Mutating a nanobody against an Arcicella LytTr domain

The target is a LytTr DNA-binding domain-containing protein from Arcicella.

Target sequence: MNSSTFPVVFVKNNQLLLYKEKLKISISEIILLEAHKNYTCLYICNGKRLVVPKTLKLFEDLLINHKFYRIHRTFLINYAHLKNYNADLGEVYLTQNIKAVASRRRKLDFEVQINYLS

Starting nanobody, numbered sequentially along the chain: QVQLQESGGGLVQAGGSLRLSCAASEHIDDTYSMGWFRQAPGKEREFVAAIMWSDGFTYYADSVKGRFTISRDNAKRTQYLQMSSLKPEDTAVYYCAATGGFQFGDRPEDADYWGQGTQVTVSS

Every structure and binding effect described here is predicted by computation, not measured.

1. What does G101N+F104P in CDR3 do to the starting design? The mutant ranks far worse. G101 only grazes target L50, but F104 rests on target Y39, R49 and V51 and forms a backbone hydrogen bond with R49. Proline lacks both the large hydrophobic surface and a backbone NH, which may matter, but the mutant cannot be placed reliably and neither mutation is isolated.

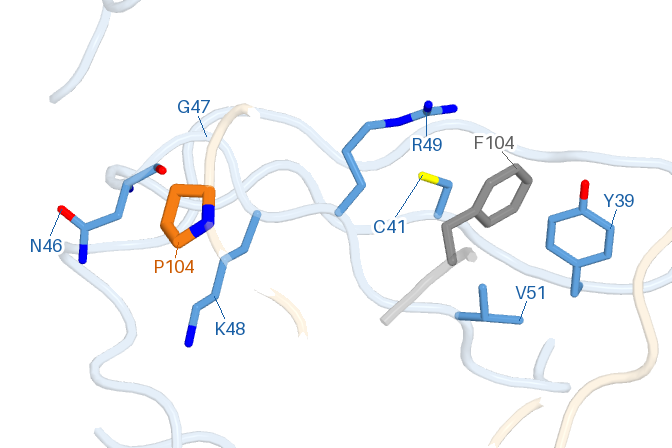
F104P laid onto the earlier design's pose near target Y39, R49 and V51, with the old side chain gray, the new one orange and target residues blue. Only one of the repeated predictions is pictured each time, with dashes for its possible hydrogen bonds; the discussion ignores those that don't recur across predictions.

2. How does F57M+F104S fare? Predicted binding is greatly reduced. F57 in CDR2 lies against target N38, Y39, V51 and P53, sharing part of that patch with F104. No dependable pose emerges, plausibly because a flexible methionine and a small polar serine together cover the patch poorly.

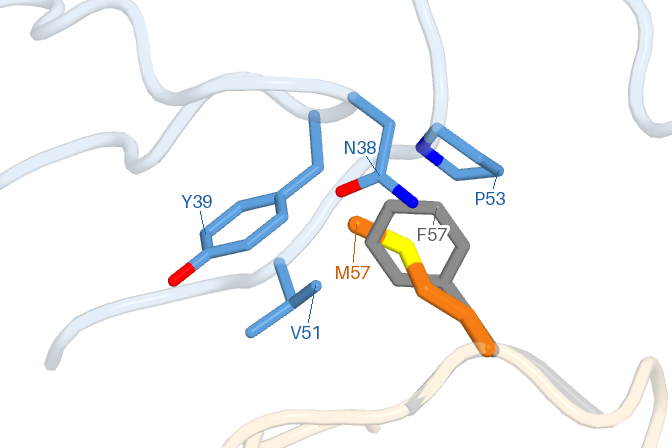
F57M laid onto the earlier design's pose, beside target N38, Y39, V51 and P53.

3. What about S33T+F104L? This mutant ranks better and becomes the incumbent. L104 keeps the packing on target Y39, R49 and V51 and the backbone bond to R49, so these contacts need no aromatic ring. Binder F102 gains a backbone hydrogen bond with target V51. Position 33 in CDR1 has no lasting target contact before or after, though its contribution cannot be separated.

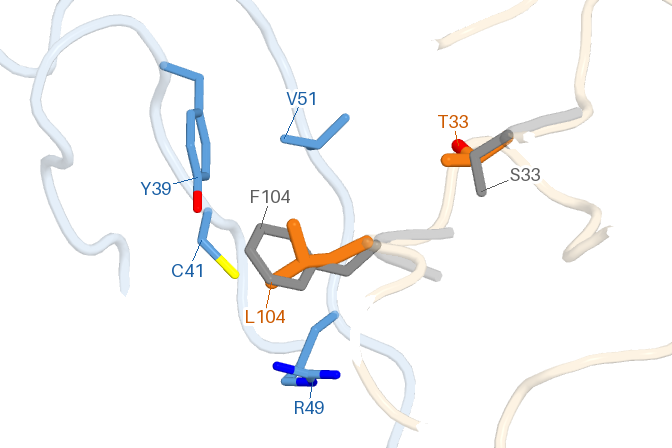
S33T+F104L, shown with target Y39, C41, R49 and V51.

4. Where does M52L+F57H, both in CDR2, rank? It ranks worse than the incumbent. M52 packs against target Y19 and V51, which leucine here only brushes. H57 hydrogen-bonds to the backbone of target N38 but gives up phenylalanine's contact with Y39. Binder Y59 picks up that tyrosine, while L104 loses its packing on target R49.

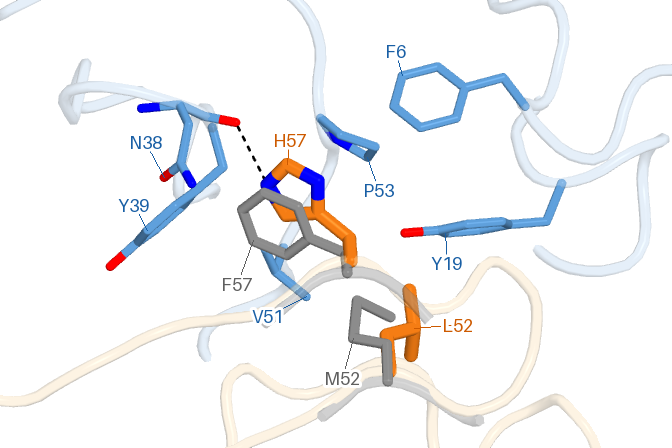
M52L+F57H, shown with target Y19, N38, Y39, V51 and P53.

5. What does F57H do alone? It is computed to be unfavorable. Histidine hydrogen-bonds to the backbone and side chain of target N38 but leaves Y39 and P53. Again binder Y59 gains target Y39, and L104 stops packing against target R49. In this background, the polar bonds apparently do not repay the lost packing.

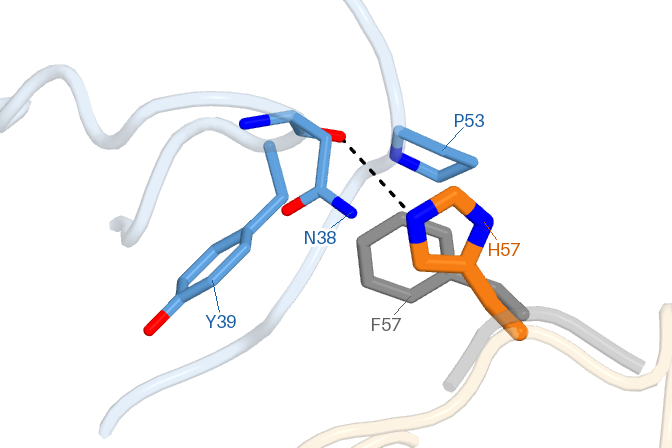
F57H beside target N38, Y39 and P53.

6. How does Q103E+R107Q in CDR3 compare? It ranks far worse. In the incumbent, Q103 lies against target K48 and R107 against target R49, despite their matching charge in the latter pair. Adding an acid near lysine and removing a repulsion looks sensible, yet no reliable pose results. The contacts do not explain why.

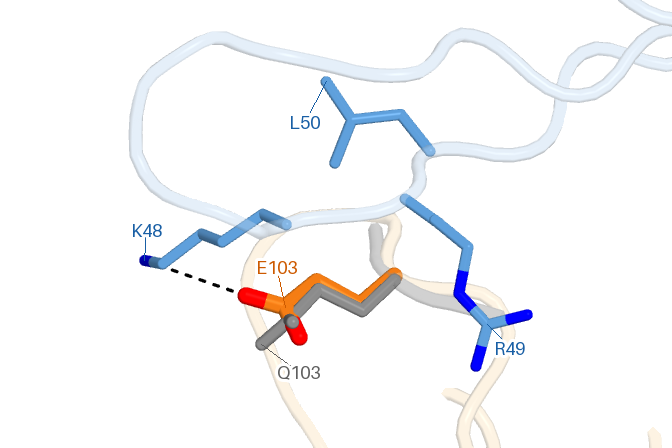
Q103E beside target K48, R49 and L50.

7. What follows from S54G+F57H? Predicted binding is reduced. Glycine loses the light touch of S54, in CDR2, on target Y19. H57 bonds to the backbone of target N38 and retains P53, but Y39 passes to binder Y59. Both L104 and R107 lose their packing on target R49, a pattern resembling that of F57H alone.

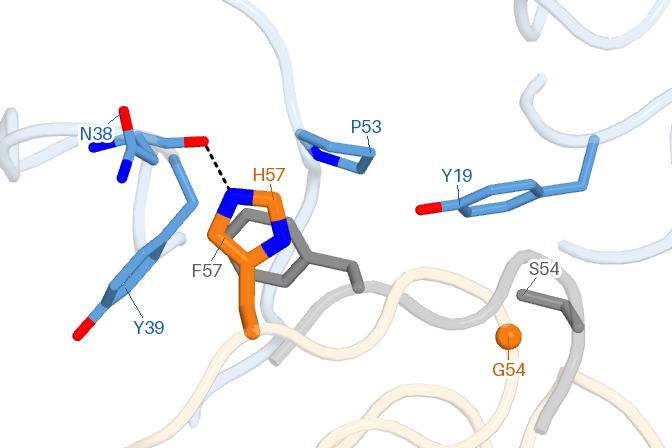
S54G+F57H, shown with target Y19, N38, Y39 and P53.

8. And M52L by itself? Predicted binding is essentially unchanged, so the incumbent stays. Leucine keeps target Y19 but loses V51, while binder Y59 gains target Y39. This suggests that histidine is the main liability in mutant 4.

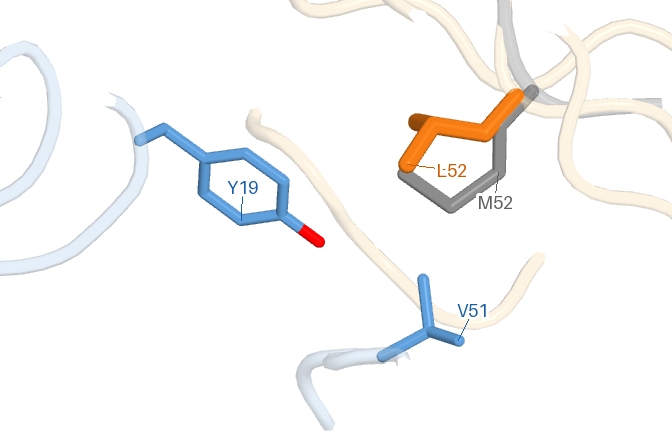
M52L beside target Y19 and V51.

9. What is the effect of M52L+L104F? The pair ranks worse. L52 again keeps target Y19 and loses V51. F104 retains leucine's contacts and adds target C41, so touching more residues is no guarantee of a better rank. Since M52L alone is neutral, the bulkier ring is the likelier cause.

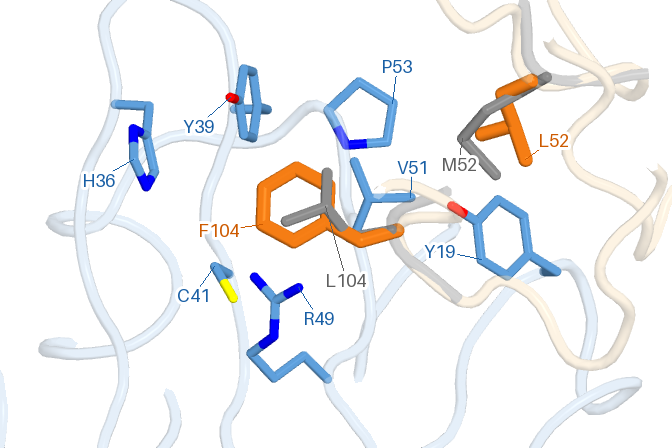
M52L+L104F, shown with target Y19, Y39, C41, R49 and V51.

10. How does the design respond to F57L+D106W? The change is computed to be strongly unfavorable. F57 covers target N38, Y39 and P53, and D106 in CDR3 forms a salt bridge with target R49. The mutant has no trustworthy pose. Bulky, neutral tryptophan cannot make that bridge, a plausible cost, although F57L may also contribute.

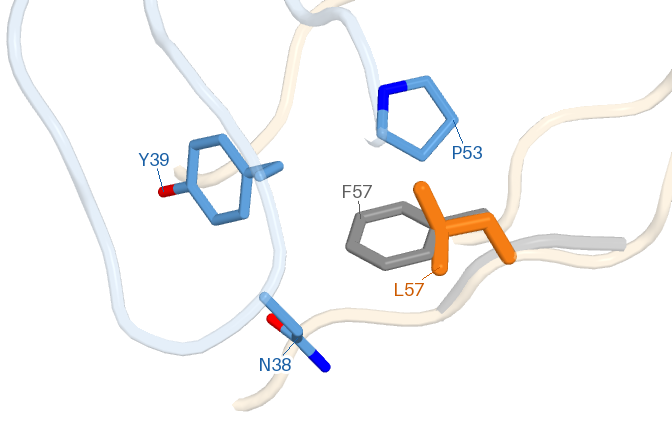
F57L laid onto the earlier design's pose, beside target N38, Y39 and P53.

11. What comes of M52L+G105L? Predicted binding is greatly improved, and both mutations are carried forward. L52 keeps methionine's contacts with target Y19 and V51 and adds P53, while binder Y59 gains target Y39. Because M52L alone is neutral, the gain points to G105L, by itself or together with L52. Yet position 105 has no persistent target contact as either residue. Replacing flexible glycine may steady CDR3, though the contacts cannot establish this.

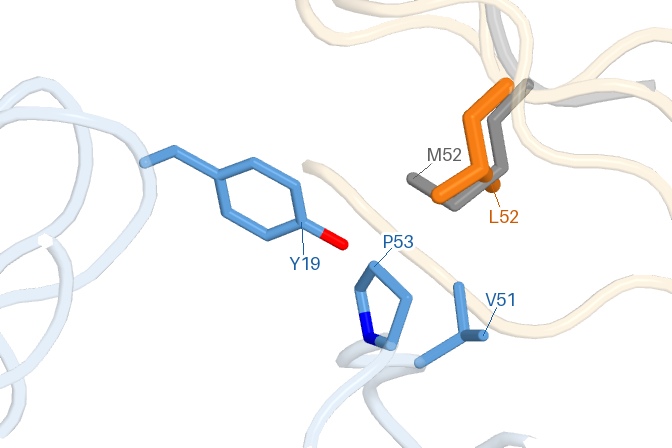
M52L beside target Y19, V51 and P53.

12. What does F57H do on this incumbent? It ranks better and is kept. Histidine bonds to the backbone and side chain of target N38, as in mutant 5, but now retains P53. It leaves target Y39, which binder Y59 already covers. The backbone of binder T58 also bonds to target N38, and S54 settles against target Y19. M52L+G105L seems to let histidine make its polar bonds at less cost in packing.

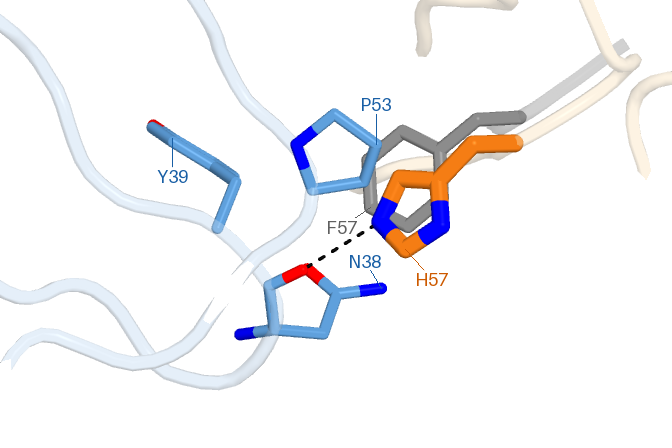
F57H, shown with target N38, Y39 and P53.

13. How does L104F rank as a single mutation? It ranks far worse. Both side chains contact target Y39, C41, R49 and V51, and the backbone bond to R49 persists. The losses appear in CDR2: L52 leaves target P53, S54 leaves target Y19, and H57 loses its bond to the target N38 backbone while gaining Y39. The larger ring may shift how the whole nanobody sits.

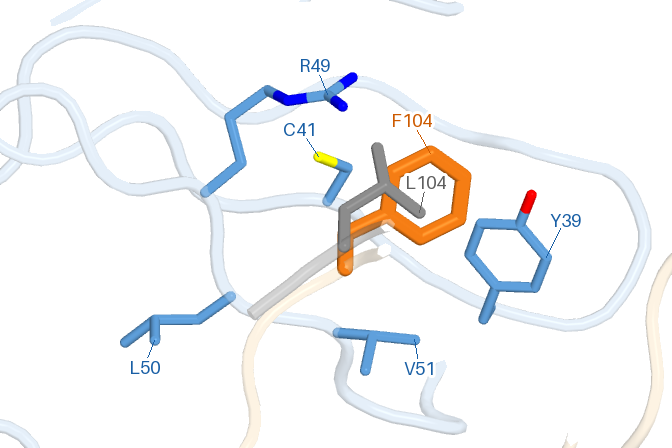
L104F beside target Y39, C41, R49 and V51.

14. What happens with S54A+L104K? Predicted binding is sharply reduced. Alanine loses serine's contact with target Y19. K104 keeps most of leucine's contacts and hydrogen-bonds to target Y39, but leaves C41 and brings a positive charge close to R49. Binder L52 also loses target V51. Repulsion and lost packing probably outweigh any relief from binder K65 no longer lying near target K37.

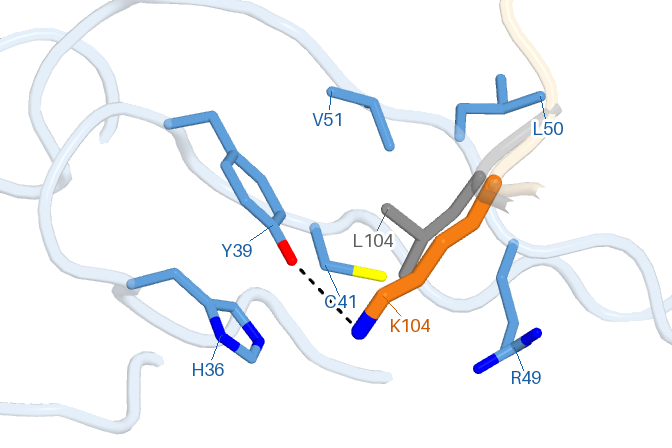
L104K beside target Y39, C41, R49 and V51.

15. Where does H57L+D106E land? It ranks worse, and the incumbent stays. Glutamate preserves the salt bridge with target R49. L57 packs against target N38, Y39 and P53 but cannot make histidine's hydrogen bonds. L52 also loses target P53, and L104 loses target C41 and V51. These losses may explain the result, but either mutation could be responsible.

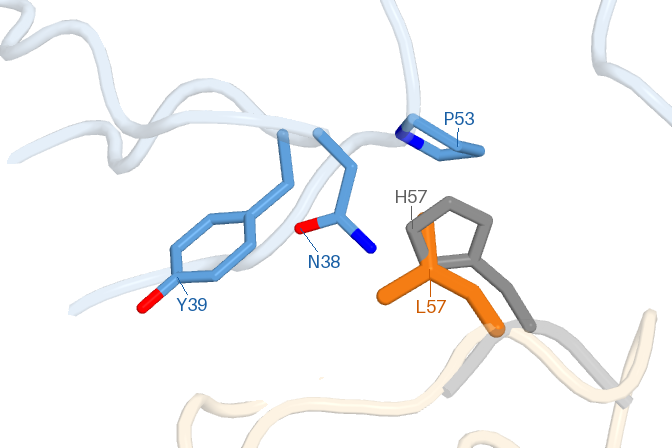
H57L beside target N38, Y39 and P53.

The best design overall is mutant 12, which carries S33T+M52L+F57H+F104L+G105L. It ranks far better than the start, and its interface is predicted with confidence.

Final sequence: QVQLQESGGGLVQAGGSLRLSCAASEHIDDTYTMGWFRQAPGKEREFVAAILWSDGHTYYADSVKGRFTISRDNAKRTQYLQMSSLKPEDTAVYYCAATGGFQLLDRPEDADYWGQGTQVTVSS

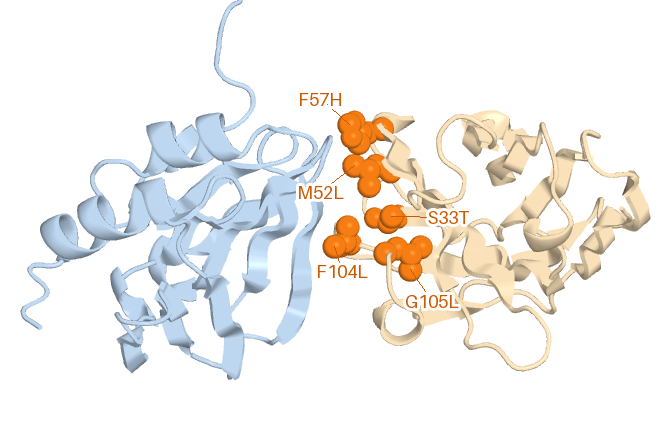
The whole final complex, with the target pale blue, the binder pale orange and the side chains that differ from the start as orange spheres.

Against this target, the predictions favor a CDR3 that pairs its backbone with the strand bearing target R49 and V51 and lays hydrophobic side chains alongside it. Binder F102, never varied, covers target Y19, K22 and L23, while leucine at 104 suits target Y39, C41, R49 and V51 better than phenylalanine does. Leucine is also favored over glycine at 105, at least alongside L52, despite making no steady contact. Acids complement the basic surface, with binder D106 and D110 bridging to target R49 and binder D30 to target K22.

In CDR2, the favored arrangement puts L52 on target V51 and P53, S54 on target Y19, Y59 on target Y39, and a hydrogen-bonding H57 at target N38. That histidine outranks phenylalanine only once M52L+G105L is present. The predictions argue against restoring the ring at 104 and, on the weaker evidence of paired mutations, against putting proline, serine or lysine there, shrinking S54, replacing D106 with tryptophan, or introducing Q103E+R107Q.